Target, a corrinoid adenosyltransferase from Deferribacterales: MSVTTKGGDKGKTSLYSGQRVSKDDIRIETVGTGDELVSNLGELKFFVPDYKGTIDRVQKNLFVVNAHCADMDGGRYDVAEEETDFLESFIKEGEKRLDLKGFILPSENRSAAKADVCRTVCRRFERRLISLSACANVSPAVLKYINRLSDFLYIMARLVGKEND

Starting design, an 84-residue minibinder: MRATLTFADTGNELIVYEDENGELVPDEDSLADFDRLDAYFAQAALFANPEEVTIELDDGSEPTPEEAEEIADAAGFAGLARLL

Structure prediction before any mutation:
């Protein structure tokens, strides 16, 4: 079993598995991180039921992002600009409610902690997307959406951290 | 209620029906016909390209927009997500 292939060196490792049809490790890791984020958001919904509809919408967009990443030919699936606009509106409204002039403490309850976990997974997902973009077509709309999603989760964590659970 | 979702891009069919508790659940045999890549594309179509998904109710009626959304949510969250 050889781990070295001459025709497969674009995927370098073909990935030490010895399989010619082995998928791009970066692509698999990226999609898996997106799936992980969807699952963490699923758990978050139990802690913050008032935001269930908003989180459902985010999860639906993450299904689209994951399909975008899985699409080796590119271009079939992309995130609509209105979905990023939705995140930006949520952030703006949350900033008004939080009075960000005051010091904001780290997550102090389970709801805020869970939202912060989602945020850190989202930040890892963004880094995987950037890595993927070096070797595949990753839409600027997807990158923008995921960047804003981490800000959205930051605001949500603070909103729910100030509320009684 | 029983609905069949047909995904034009992949050719897959997924059946969703109301169980004895009133919950919309996927038919396991139809779900098992998806490979993982098709599941990603089907899930994206449900929420981003609905014109590529046909939803047919068993009684021949067209679903209301609310029914269609409920069926798509069950197909995506309760069904296709299990394959990912």
């Amino acid at each position: 079993m050889s781990v070295t292939t001459k025709g497969g060196d674009k995927g370098k490792t073909s990935l030490y598995s010895g399989q010619r049809v082995s998928k791009d490790d970066i692509r698999i890791e990226t999609v898996g991180t997106g799936d992980e984020l969807v699952s963490n958001l699923g758990e978050l919904k139990f802690f913050v039921p008032d935001y269930k509809g908003t989180i459902d919408r985010v999860q639906k967009n993450l299904f689209v992002v994951n399909a975008h990443c899985a699409d080796m030919d590119g271009g079939r699936y992309d995130v609509a600009e209105e979905e990023t606009d939705f995140l930006e509106s949520f952030i703006k409204e949350g900033e008004k409610r939080l009075d960000l002039k005051g010091f904001i403490l780290p997550s102090e309850n389970r709801s805020a902690a869970k939202a912060d976990v989602c945020r850190t997974v989202c930040r890892r997902f963004e880094r995987r997307l950037i890595s993927l973009s070096a070797c595949a077509n990753v839409s600027p709309a997807v990158l923008k959406y995921i960047n804003r999603l981490s800000d959205f989760l930051y605001i949500m964590a603070r909103l729910v951290g100030k509320e009684n659970d | 209620m029983r609905a069949t979702l047909t995904f034009a891009d992949t050719g897959n069919e997924l059946i969703v029906y109301e169980d004895e508790n009133g919950e919309l659940v996927p038919d396991e045999d139809s779900l098992a016909d998806f490979d993982r890549l098709d599941a990603y594309f089907a899930q994206a179509a449900l929420f981003a390209n609905p014109e590529e998904v046909t939803i047919e109710l068993d009684d021949g009626s067209e679903p209301t927009p609310e029914e269609a959304e409920e069926i798509a949510d069950a197909a995506g969250f309760a069904g296709l997500a299990r394959l990912l």

The site is a helical surface with an adjoining loop. Binder helices 2 and 3 cover target K60, F63 and V64, and helix 2 also reaches target V31 and the acidic D35. The target loop carrying D71, R76 and Y77 meets binder D9 and F41. All structures and binding changes here are computed from a model, not measured.

My read on the first step, F41Q, is a large predicted loss in affinity. In helix 2, binder F41 rests against target D71, R76 and Y77, and its backbone hydrogen-bonds to that tyrosine. With glutamine no reliable bound arrangement emerges, perhaps because an amide cannot replace the ring's nonpolar surface. The starting design remains the template, the best design so far.

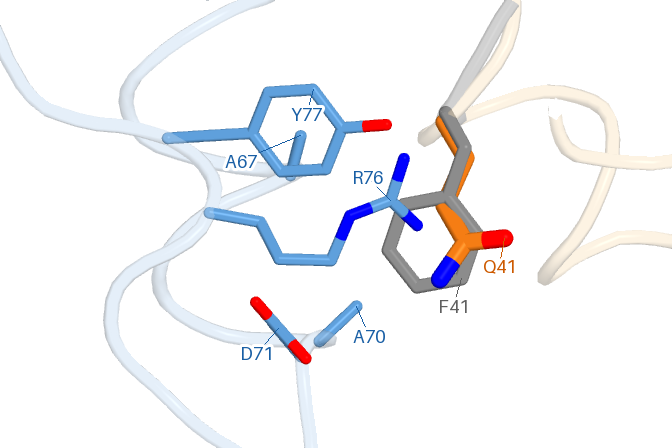
F41Q, with the old side chain gray, the new one orange, and target A67, A70, D71, R76 and Y77 blue. Each close-up shows one of several predicted models, with close polar atoms joined by dashes; the text counts only contacts that most of the models share.

Introduced into the binder, Q43Y severely compromises predicted affinity. Binder Q43, also in helix 2, lies against target F63. The tyrosine variant cannot be placed with confidence, so crowding by its large, rigid ring is only a possible explanation. Glutamine stays.

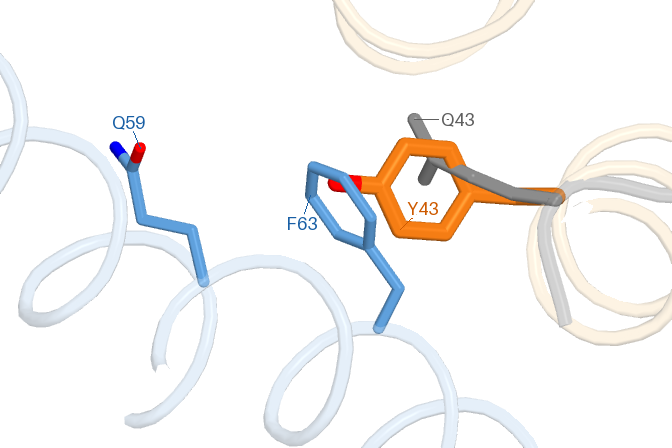
Q43Y, laid onto the earlier design's pose, beside target Q59 and F63.

The binder carrying D9R is predicted to outperform the template. Loop residue D9 forms a salt bridge with target R76 and a hydrogen bond to target Y77. Arginine keeps the hydrogen bond, packs against both residues and pairs with target D71. Binder F41 loses its R76 contact and backbone hydrogen bond, but binder N49 now touches target Y77, and binder E52 engages both R76 and Y77. This wider network appears to outweigh having two arginines close together, and D9R is carried forward.

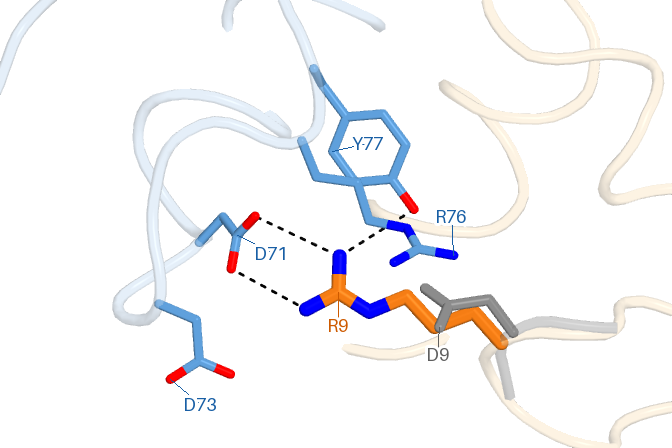
D9R with target D71, D73, R76 and Y77.

For F41W, the prediction is a large drop in affinity. Binder F41 now sits against target A70, D71 and Y77, whereas tryptophan yields no dependable complex. The larger ring may not fit this space, and the template is unchanged.

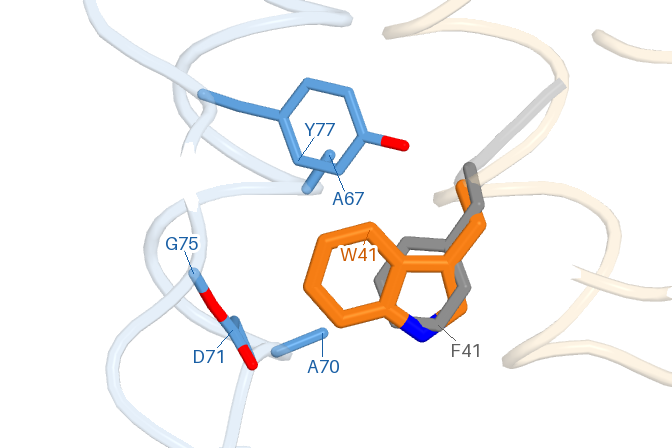
F41W among target A67, A70, D71, G75 and Y77.

Making the substitution Q43L improves computed affinity. Leucine contacts target F63 as glutamine does, and binder A81 and L84, near the C terminus, now join it on that ring. Given the tyrosine result, the position seems to suit a nonpolar side chain of moderate size. The template becomes D9R+Q43L.

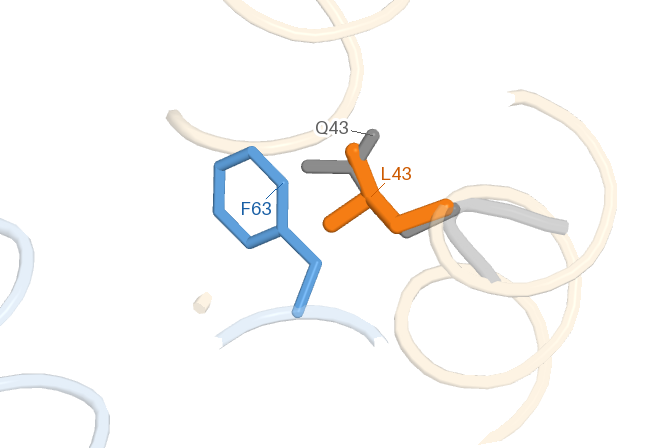
Q43L next to target F63.

With R9I, the binder is expected to underperform the template. Isoleucine still touches target R76 but gives up arginine's salt bridge to target D71 and its contacts with target Y77. Binder N49 also loses a hydrogen bond to the R76 backbone. Relieving charge repulsion apparently does not repay these losses, so R9 stays.

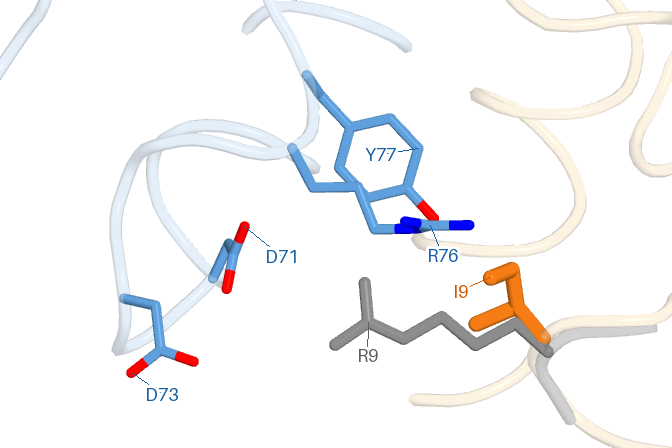
R9I with target D71, D73, R76 and Y77.

I read E52Y as a large loss in predicted affinity. From a binder loop, E52 makes a salt bridge to target R76 and a hydrogen bond to target Y77. Tyrosine finds no lasting partner, and binder N49 loses its hold on both residues, suggesting that glutamate also helps position its neighbor. The substitution is dropped.

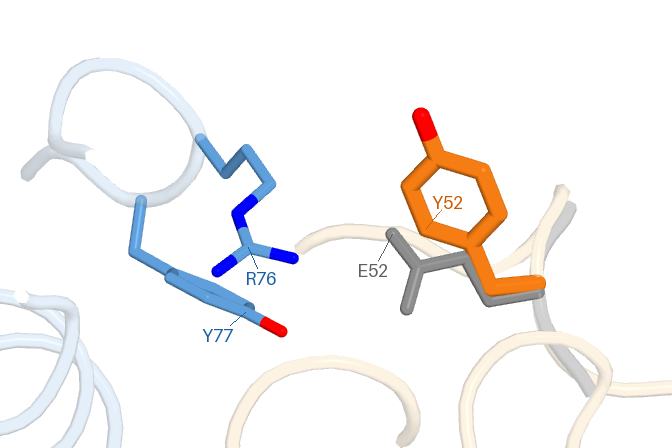
E52Y near target R76 and Y77.

Placed in binder helix 3, F77Y sharply weakens modelled binding. Binder F77 nestles among target D56, Q59, K60 and F63, and adding just a hydroxyl leaves the binding mode uncertain. That group may lack room, or be costly to bury without a partner. The template keeps phenylalanine.

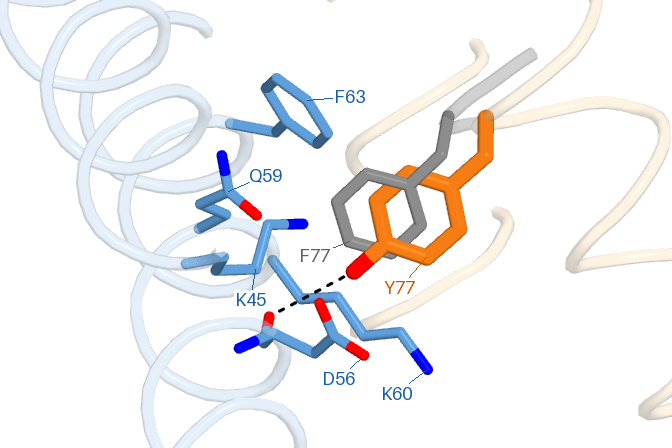
Binder F77Y among target K45, D56, Q59, K60 and F63.

The E52N variant falls far below the template in predicted binding. Asparagine sustains neither of glutamate's links to target R76 and Y77, and binder N49 again loses its contacts there. A shorter, neutral side chain probably lacks the necessary reach and charge, and E52 is retained.

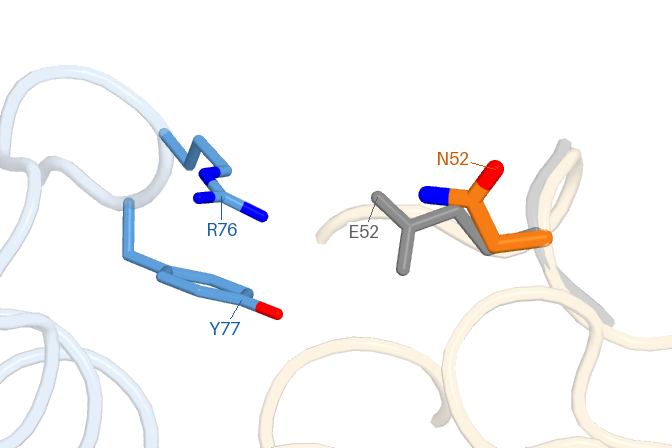
E52N near target R76 and Y77.

My reading of F77Q is another large predicted loss. Phenylalanine's packing against target D56, Q59, K60 and F63 gives way to a complex that cannot be modelled reliably. Together with the tyrosine result, this suggests a preference for a wholly nonpolar side chain. Binder F77 stays.

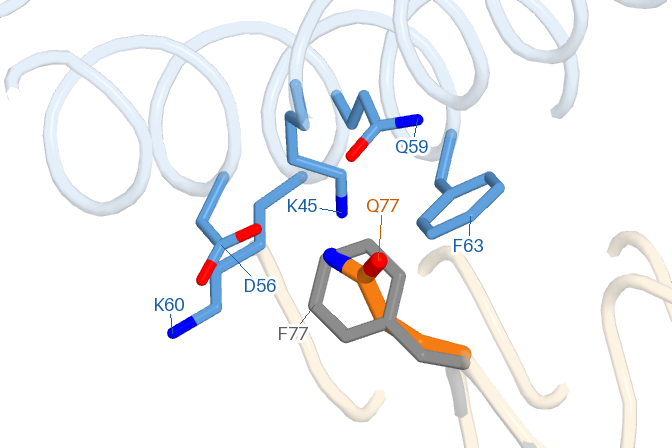
Binder F77Q, laid onto the earlier design's pose, with target K45, D56, Q59, K60 and F63.

Introducing Y40F greatly reduces computed affinity. Binder Y40, in helix 2, touches target V31, D35 and N66 and hydrogen-bonds to D35. Phenylalanine preserves the V31 and N66 contacts but loses D35 entirely. Since only the hydroxyl is removed, its bond to the carboxylate is probably what matters. The template stands.

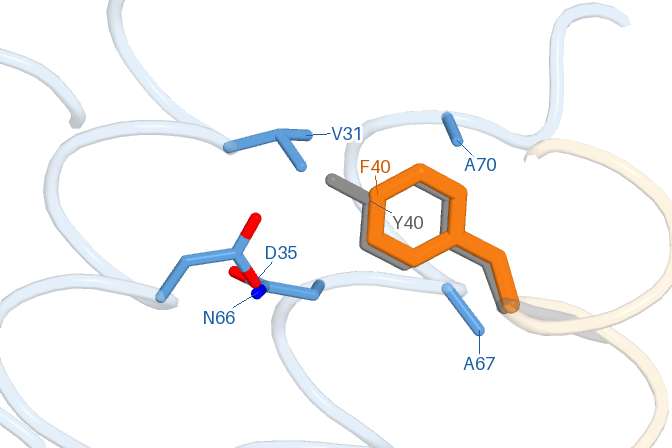
Y40F with target V31, D35, N66, A67 and A70.

Carrying Y40R, the binder is predicted to bind better than the template. Arginine gives up target N66, keeps V31 and replaces the hydrogen bond to D35 with a salt bridge. Elsewhere, binder R9 gains a salt bridge to target D73. Position 40 thus seems to need a partner for D35 more than an aromatic ring. The template becomes D9R+Y40R+Q43L.

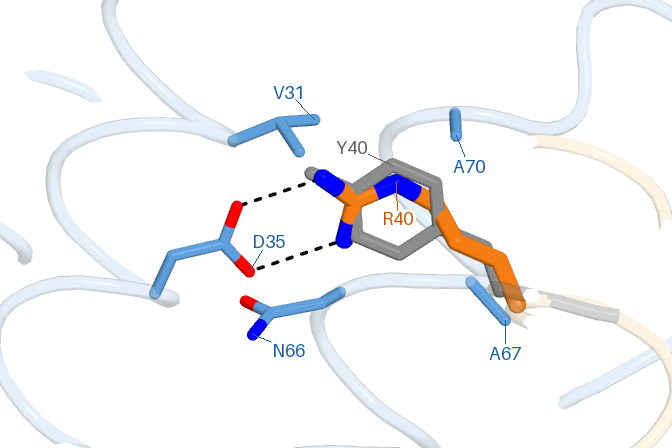
Y40R with target V31, D35, N66, A67 and A70.

On this template, I read E52N as a predicted loss again, though a less severe one. Glutamate's links to target R76 and Y77 disappear, and binder R9 loses its salt bridges to target D71 and D73 along with its packing on Y77. Binder F41 picks up target A67, apparently too little to compensate. E52 stays.

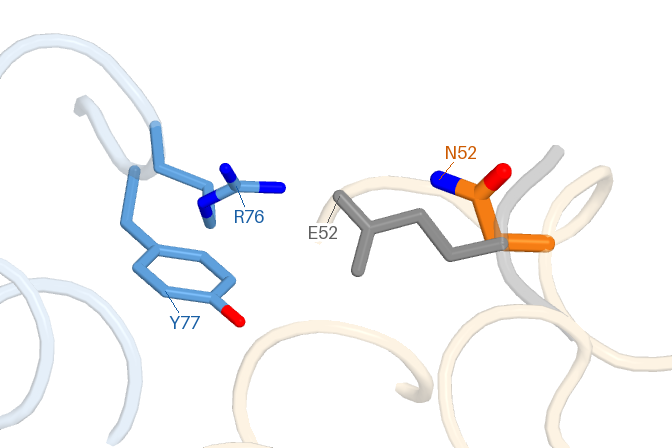
E52N alongside target R76 and Y77.

Put into helix 2, F47D badly compromises predicted affinity. Binder F47 spans target K60 and F63, while aspartate touches only K60 and forms no salt bridge. Binder R40 and A44 gain contacts with target A67 and V64, respectively, but binder R36 loses target D35, and binder N49 and E52 lose their links to target Y77. Uncovering F63 may shift how the whole binder sits, and the substitution is not kept.

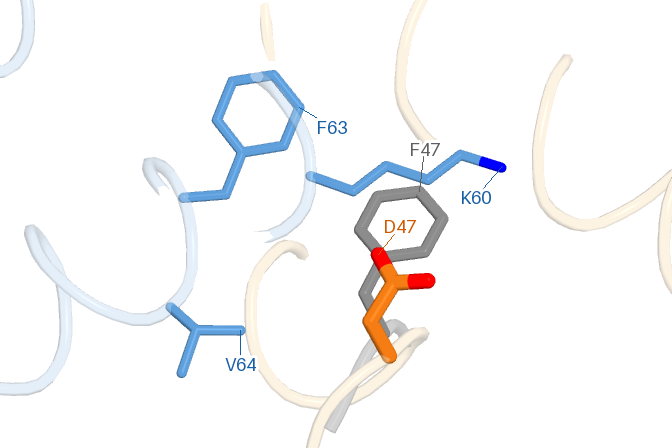
F47D beside target K60, F63 and V64.

The binder bearing E52H is expected to bind far more weakly than the template. No trustworthy complex emerges, so there are no new contacts to explain the result. Histidine lacks the negative charge that pairs with target R76, a plausible cause shared with tyrosine and asparagine. Glutamate remains.

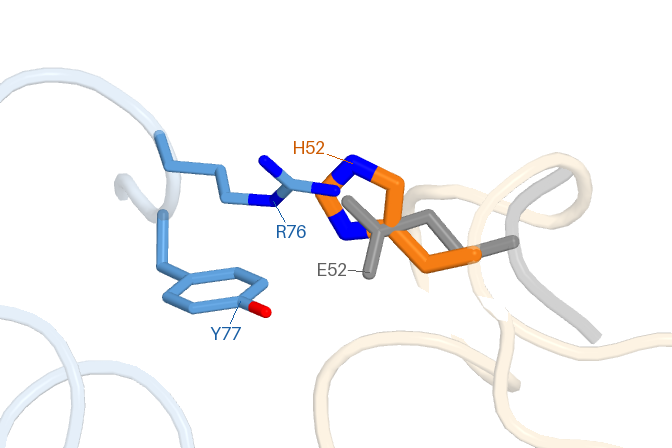
E52H, laid onto the earlier design's pose, near target R76 and Y77.

For F41M, my read is a loss in predicted affinity. Methionine keeps phenylalanine's contacts with target A70, D71 and Y77 and adds A67. However, binder R9 stops packing on target Y77, and binder N49 loses its hydrogen bond to the target R76 backbone. A flexible nonpolar chain seems better tolerated than glutamine or tryptophan, but may support its neighbors less well than the phenyl ring, which is retained.

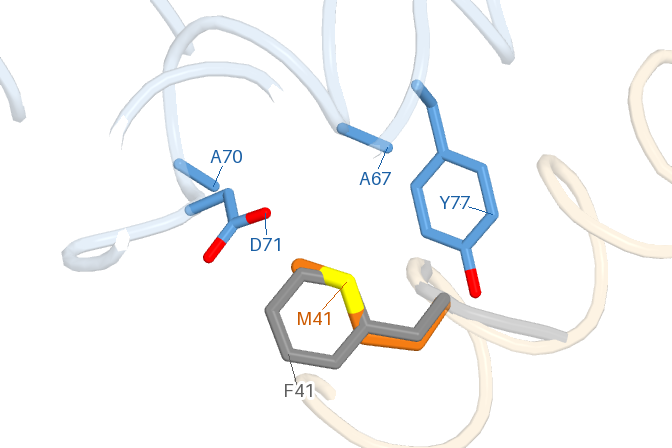
F41M among target A67, A70, D71 and Y77.

The best design overall is D9R+Y40R+Q43L, with a confidently modelled interface and far better predicted binding than the start: MRATLTFARTGNELIVYEDENGELVPDEDSLADFDRLDARFALAALFANPEEVTIELDDGSEPTPEEAEEIADAAGFAGLARLL

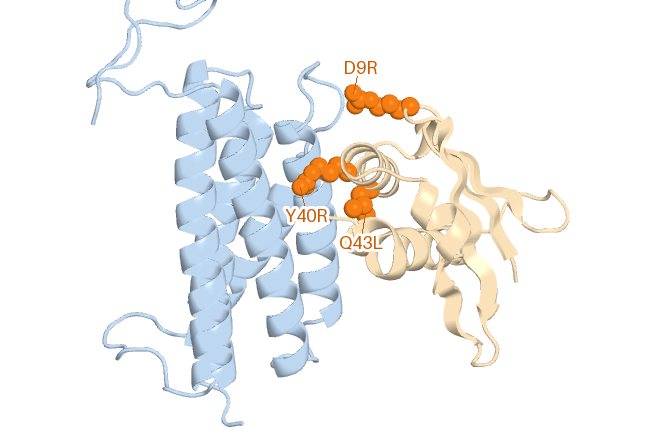
The final complex, with the target pale blue, the binder pale orange and the side chains that differ from the start as orange spheres.

The predictions favor a binder that surrounds target F63 with nonpolar side chains and pairs with the charges beyond it. Around F63, that means leucine at binder position 43 and phenylalanine at 47 and 77, supported by A81 and L84. Target D35 calls for a hydrogen-bond donor at binder position 40, with arginine the best of those tried. At the target loop, the favored set is binder F41 against A70, D71 and Y77, binder R9 reaching D71 and D73, and binder E52 holding R76 and Y77. Salt bridges from binder R36 to target D35 and from binder D73 to target K60 are also modelled, but no substitution tests them directly.

The predictions argue against adding polarity at binder positions 41, 47 and 77, placing bulkier rings at 41 or 43, leaving position 40 without a donor, and removing the charge at 9 or 52. Contacts from binder R9, N49 and E52 often change together, so they are best treated as one network.